The starting design is a 63-residue minibinder that lays two helices against a largely helical site on a mobilization protein from Acetobacter.

Target sequence: MRRDVAERLLDAEAEVERAELRVRLAQAKAEQARCRVEKLRARTQRNEARRKIVLGSVILLAPPEAYEEVLSELLPLMRESDRALVTSSSEGDNHRRDTQRKAILGGAFITAARDRGDFRELLNTLIRCLERPHDIALFKGWTL

Starting binder sequence: MDEDDEFFAEQEEAVRRLARQGSVRSLRILLAFLTALFEDPDSDEAHRVIDLAERLIEEAERR

Predicted complex (target, then binder):
């Protein structure tokens, strides 16, 4: 069966249009996947920050003598500005500054626990003593 | 064994692990935290953990 040039041109044009649609659909799917990755990364970062704040909160519950001993070991692991914030008076502080102190303490504690077995035991003990369900859930399956 | 028994057994083992590392300072820190964090530090179970830590600290200080 012979087809004229006009029919072959129309067929070729239709093939191009279908291919272009397939590319647009693939691009849409790739963008959806990228957005899912971004959301998962953001969730991971939020959970990491929350863990530090929870640990810092528990450290602040220590009796003053024990707190000062832990703090003396954590201070060298902090940046100078972070040390200034942690050692300054908390009296009259707003919620944001209190949260920053907790995050700095918790972060330094995790860093120490990665390097020292004694701090790893302290960290695991503090996690076992968590009472609030959402705090407990933050550490389920989490390891150093 | 109920969940409370498992909890206190885990704390006793943590105390023994720290004692084996030889760090009296870290053991004192752990004891202070446990005393502050136990819901009922006067319970028989809490006393056993606290007494264990105090004995191991005394033994380490004699060395």
């Amino acid at each position: 069966m012979r087809r004229d040039v006009a029919e072959r041109l129309l067929d070729a044009e239709a093939e191009v249009e279908r291919a272009e649609l397939r590319v647009r659909l693939a691009q849409a799917k790739a963008e959806q996947a990228r957005c899912r990755v971004e959301k998962l990364r953001a969730r991971t970062q939020r959970n990491e920050a929350r863990r530090k704040i929870v640990l810092g909160s528990v450290i602040l519950l220590a009796p003053p003598e024990a707190y000062e001993e832990v703090l003396s070991e954590l201070l060298p692991l902090m940046r100078e500005s972070d040390r200034a914030l942690v050692t300054s008076s908390s009296e009259g502080d707003n919620h944001r500054r209190d949260t920053q102190r907790k995050a700095i303490l918790g972060g330094a504690f995790i860093t120490a626990a990665r390097d020292r077995g004694d701090f790893r035991e302290l960290l695991n003990t503090l996690i076992r003593c968590l009472e609030r369900p959402h705090d407990i859930a933050l550490f389920k399956g989490w390891t150093l | 064994m109920d969940e409370d028994d498992e909890f206190f057994a885990e704390q006793e083992e943590a105390v023994r692990r720290l004692a084996r590392q030889g760090s009296v300072r870290s053991l004192r820190i752990l004891l202070a935290f446990l005393t502050a964090l136990f819901e009922d530090p006067d319970s028989d179970e809490a006393h056993r953990v606290i007494d264990l830590a105090e004995r191991l600290i005394e033994e380490a200080e004699r060395r």

Binder helix 1 runs past target G117, D118, E121 and R128. Helix 2 sets I29, L30, F33 and L37 on a hydrophobic surface that includes target V58, I59, V70, L122 and L126, while binder R25 pairs with the acidic target residues E69 and E73.

Nothing here is measured in a lab: the structures are computed, and each effect is judged from a model's assessment of the interface. Every variant makes substitutions in the incumbent, the best binder so far, and is compared with it.

## Positions 32 and 33

Binder A32 rests on target P63, and F33 sits among target I59, A62, V70 and L126. What does A32T+F33P do?

Result: It is predicted to impair binding, so the starting design stays. T32 only grazes target L61 and P63, and P33 keeps just L126. Proline probably covers too little surface and strains the helix, though the threonine may share the blame.

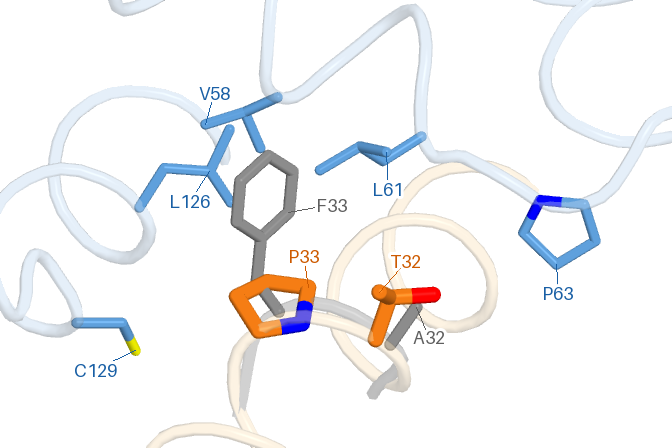
A32T+F33P near target P63 and L126, with the old binder laid onto the new pose; old side chains are gray, new ones orange and target residues blue. The close-ups each come from a single predicted structure, whose polar contacts are dashed; the discussion ignores those that don't recur across predictions.

## Positions 7, 18 and 34

Binder F7 lies against target R128 and C129, L18 against D118 and E121, and L34 against T125. How does F7D+L18Y+L34Y fare?

Result: Predicted binding is greatly impaired, and the variant is dropped. The model cannot place it reliably, so there are no new contacts to interpret. Trading a ring for a charge or enlarging either leucine could be responsible.

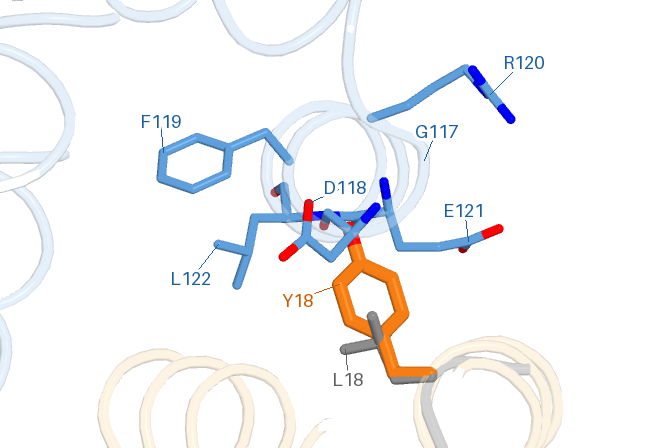
L18Y near target D118 and E121, with the variant laid onto the earlier design's pose.

## Positions 36 and 39

Binder A36 touches target P63, and E39, in a loop, sits near the like charge of target E131. What follows from A36N+E39K?

Result: Predicted binding is essentially unchanged, and the incumbent stands. N36 keeps P63 and hydrogen-bonds to the backbone of target L61, while K39 leans on E131. These changes look favorable, and the contacts do not explain the lack of gain.

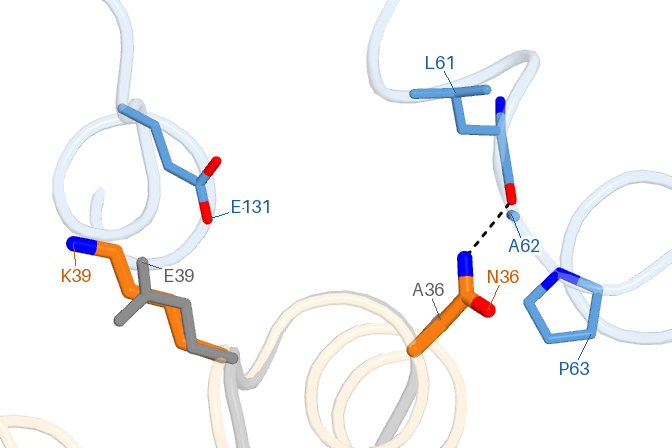
A36N+E39K beside target L61, P63 and E131.

## Positions 7 and 21

Binder F7 covers target R128 and C129, while Q21 touches target G117 and hydrogen-bonds to the D118 backbone. What is the effect of F7W+Q21K?

Result: The pair is predicted to impair binding and is discarded. W7 retains both partners and adds a hydrogen bond to the R128 backbone. K21 gains a salt bridge to target E121, but loses the bond to D118 and approaches target R120. That repulsion may be the cost, although neither substitution is tested alone.

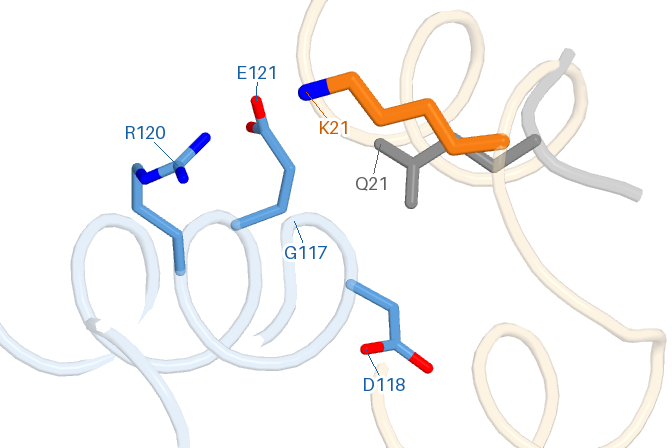
Q21K among target G117, D118, R120 and E121.

## Position 36

Binder A36 offers only a methyl group to target P63. What happens with the longer side chain of A36M?

Result: Binding is predicted to stay about level, so alanine remains. M36 reaches target L61 and A62, but binder E10 and Q11 lose contacts with target R128. A gain in one place may be offset in another.

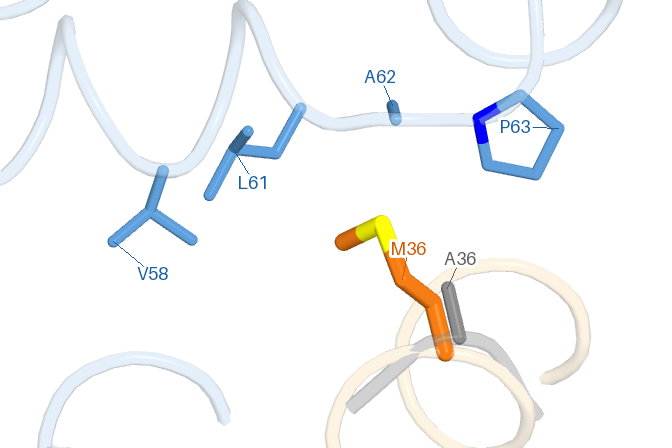
A36M near target L61, A62 and P63.

## Positions 18 and 26

Binder L18 lies on target D118 and E121, and S26 hydrogen-bonds to that same D118. How does L18I+S26Q compare?

Result: The model predicts severely impaired binding, and the incumbent is kept. No dependable pose emerges. Glutamine may be too long for the serine's place, or isoleucine's branch near the backbone may fit poorly; the two cannot be separated.

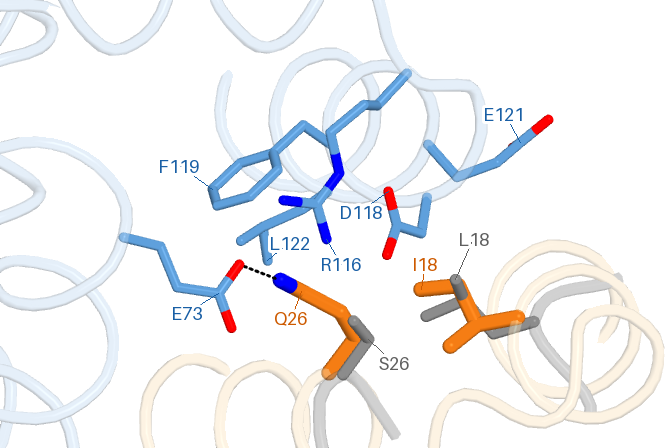
L18I+S26Q near target D118, E121 and L122.

## Positions 11 and 33

Binder Q11 hydrogen-bonds to target R128, and F33 occupies the hydrophobic patch around target I59 and L126. What does Q11M+F33Y bring?

Result: No appreciable change in binding is predicted, and neither substitution is adopted. M11 lies along target T125, R128 and C129. Y33 keeps L126 but shifts toward target V58 and C129, away from I59, A62 and V70. The two effects could be small, or could cancel.

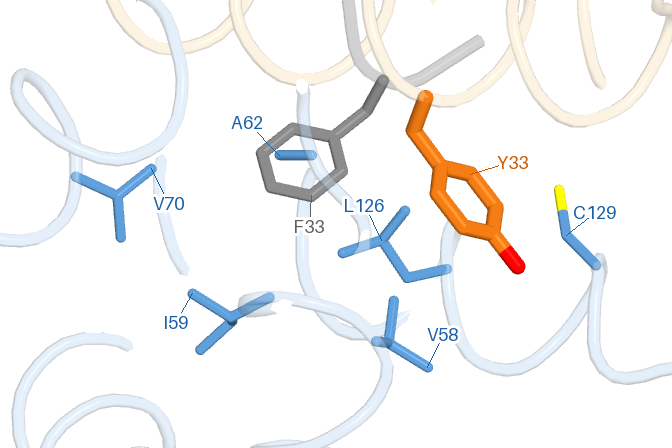
F33Y among target V58, I59, L126 and C129.

## Position 11

Binder Q11 both touches and hydrogen-bonds to target R128. What does Q11M do alone?

Result: It is predicted to improve binding and becomes the incumbent. M11 gives up the hydrogen bond but rests on target T125 and R128. Binder A14 now meets T125 too, and S23 hydrogen-bonds to target D118, so helix 1 may be better seated. The comparison suggests that F33Y cancels this gain in the preceding variant.

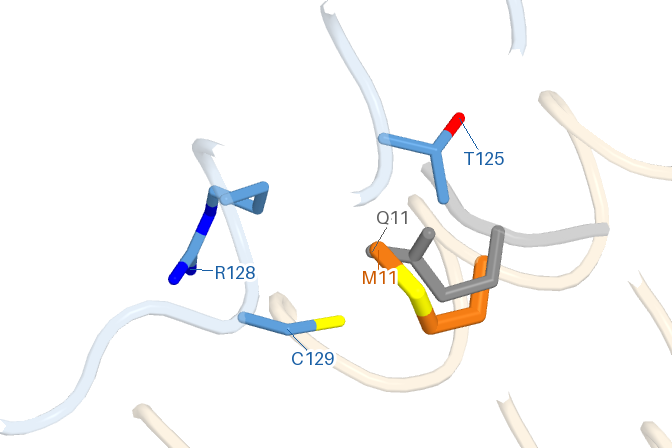
Q11M beside target T125, R128 and C129.

## Positions 33, 34 and 37

Binder F33 now contacts target V58, I59, A62 and L126. L34 brushes target T125 and C129, and L37 lightly meets L61, L126, C129 and E131. What comes of F33I+L34Y+L37P?

Result: Binding is predicted to be heavily impaired, and the Q11M design stays. The variant has no trustworthy placement. Losing the ring, adding bulk at 34 and putting proline in a helix are all plausible causes.

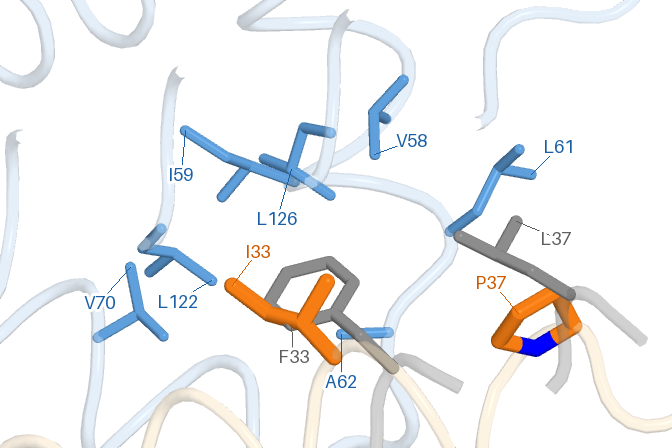
F33I+L37P near target V58, I59, L61 and L126.

## Position 37

Binder L37 makes only glancing contact with target L61, L126, C129 and E131. How does the design respond to L37G?

Result: This single substitution is predicted to impair binding sharply, so leucine stays. G37 has no consistent target partner. The leucine evidently matters more than its light contacts suggest, perhaps by shielding the hydrophobic patch and supporting helix 2, which glycine would loosen.

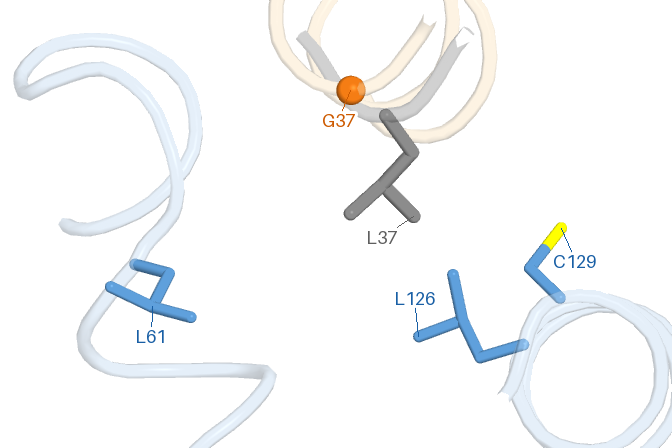
L37G opposite target L61, L126 and C129.

## Positions 10 and 25

Binder E10 forms a salt bridge with target R128. R25 forms one with target E73 and hydrogen-bonds to S72 and the E69 backbone. What about E10N+R25F?

Result: Predicted binding is much impaired, and the incumbent holds. N10 still touches R128 and F25 lies on target E69, E73 and F119, but their salt bridges and hydrogen bonds are gone. A new bridge from binder R28 to E69 does not rescue the design. The lost charge pairing is the likely cause, with each position's share unknown.

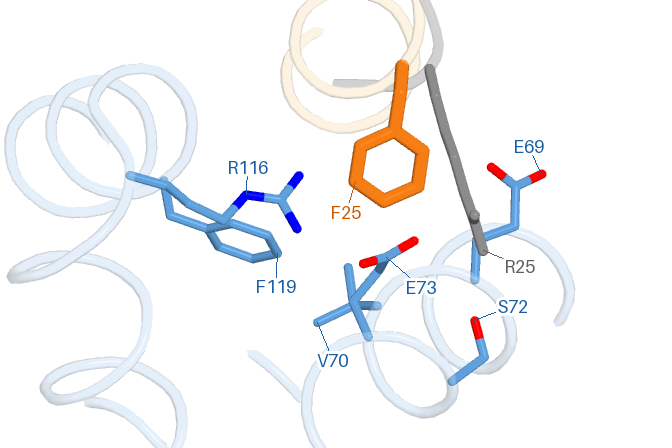
R25F near target E69, S72, E73 and F119.

## Positions 8, 21 and 32

Binder F8 has no regular target contact, Q21 meets target G117 and the D118 backbone, and A32 touches target P63. Where does F8Y+Q21I+A32G lead?

Result: The combination is predicted to improve binding, and all three substitutions join Q11M in the incumbent. Y8 also lacks a steady partner, I21 rests on D118, and G32 skims target P63 and A66. Binder F33 regains target V70, possibly because glycine lets helix 2 settle closer, but no substitution can take sole credit.

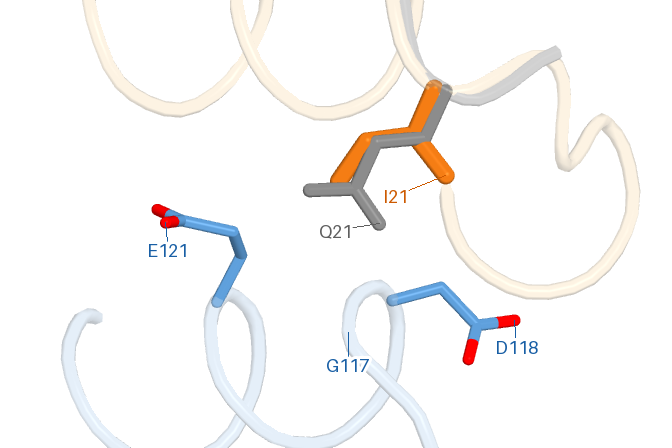
Q21I beside target G117, D118 and E121.

## Position 33

Binder F33 nestles among target V58, I59, A62, V70 and L126. What does F33Y do alone?

Result: The added hydroxyl is predicted to impair binding, so phenylalanine is retained. Y33 keeps all those neighbors and hydrogen-bonds to the I59 backbone. Burying a polar group here probably costs more than the bond repays, consistent with F33Y erasing the benefit of Q11M earlier.

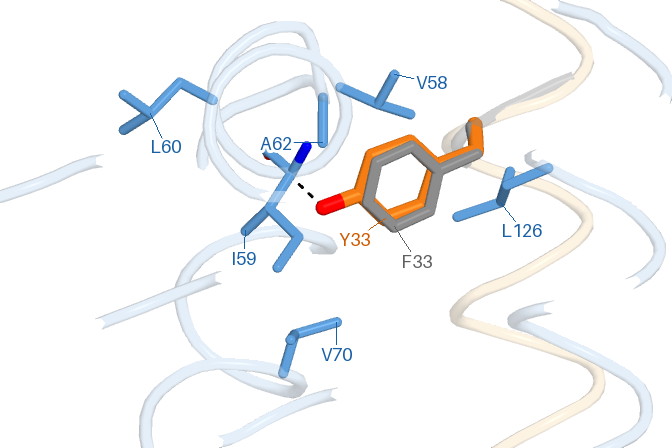
F33Y among target V58, I59, A62, V70 and L126.

## Position 10

Binder E10 pairs its charge with target R128. What difference does the shorter acid of E10D make?

Result: Binding is predicted to be much the same, and E10 stays. D10 preserves the salt bridge, suggesting that in this design either acid is long enough.

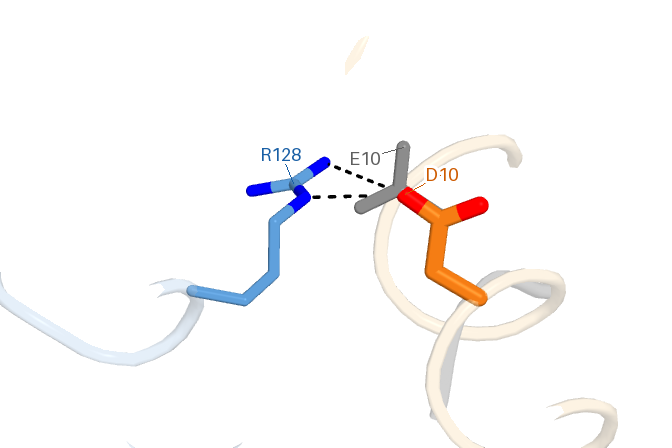
E10D facing target R128.

## Positions 11 and 39

Binder M11 rests on target T125, and E39 remains close to the negative charge of target E131. How does M11N+E39K perform?

Result: Predicted binding improves, and this becomes the incumbent. N11 touches and hydrogen-bonds to target R128, K39 lies against E131, and binder R28 gains a salt bridge to target E69. Restored hydrogen bonding and relieved repulsion may both help. However, E39K gave no gain alongside A36N, and Q11 also bonded to R128, so the contacts explain the result only partly.

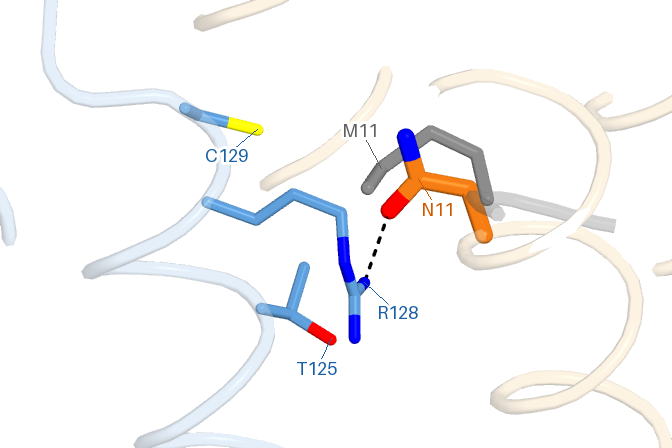
M11N beside target T125, R128 and C129.

## Positions 15 and 35

Binder V15 makes no lasting target contact, and T35 just reaches target P63. What does V15I+T35E change?

Result: The model predicts impaired binding, leaving the incumbent in place. Neither new side chain holds a target contact, yet binder R28 loses its bridge to target E69, and N11 its packing on target R128. The effect seems indirect, and its cause is unclear.

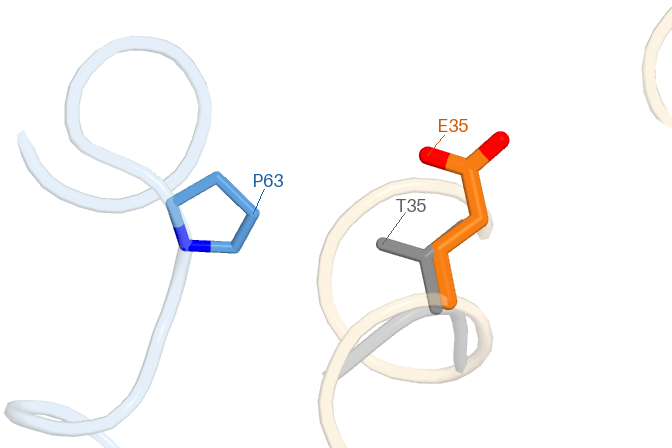
T35E near target P63.

## Positions 7, 10 and 37

Binder F7 lies on target R128 and C129, E10 forms its salt bridge with R128, and L37 now rests on target V58 and C129. What is the outcome of F7Y+E10D+L37A?

Result: It is predicted to impair binding substantially and is set aside. Y7 keeps its partners, D10 touches R128 without the salt bridge, and A37 loses V58. Given the earlier results for E10D and L37G, shrinking the leucine is the leading suspect, though the others may contribute.

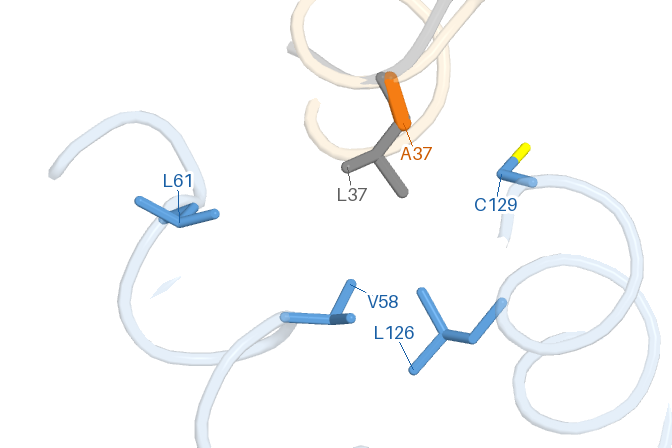
L37A near target V58 and C129.

## Positions 11 and 37

Binder N11 hydrogen-bonds to target R128, and L37 spans target V58 and C129. How does N11D+L37A turn out?

Result: Predicted binding is again badly impaired, so the incumbent remains. D11 forms a salt bridge with R128, but A37 reaches only C129, and binder K39 leaves target E131. Every variant that replaces L37 fares far worse, which points to the missing leucine without clearing D11.

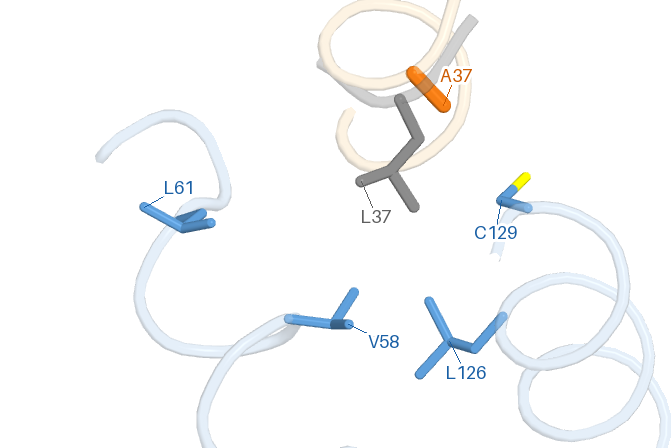
L37A opposite target V58, L61, L126 and C129.

## The best design

The best design is the starting binder with F8Y+Q11N+Q21I+A32G+E39K. It is predicted to improve binding greatly over the start, and its interface is modelled with confidence.

Final binder sequence: MDEDDEFYAENEEAVRRLARIGSVRSLRILLGFLTALFKDPDSDEAHRVIDLAERLIEEAERR

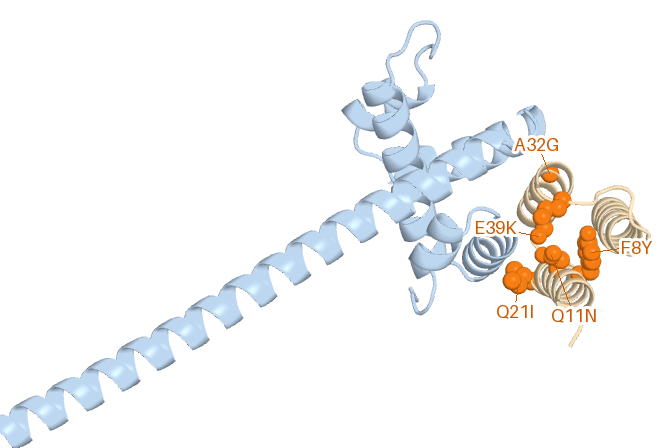
The whole final complex, with the target pale blue, the binder pale orange and side chains that differ from the start as orange spheres.

## What this target wants

The predictions favor a hydrophobic face on binder helix 2. The clearest evidence is for phenylalanine at 33, against target I59, A62, V70 and L126, and leucine at 37, against target V58 and C129. Binder I29 and L30 extend that face over target L122, though neither is varied.

Around this core, the favored design matches the target's charges: binder R25 and R28 face the acidic E69 and E73 patch, R17 faces target E121, and an acid at 10 faces target R128. Binder F7 and N11 also meet R128, with methionine another useful choice at 11. Binder L18, I21 and the small S26 gather around target D118. Y8, I21, G32, N11 and K39 are supported only in the combinations that introduced them.

The predictions disfavor shrinking L37 or adding a hydroxyl to F33. On evidence from combined substitutions, they also disfavor proline in helix 2, removing the charges at 10 and 25 together, and replacing L18 along with other interface residues. An extra hydrogen bond or salt bridge does not reliably improve predicted binding, especially when the hydrophobic core is disturbed.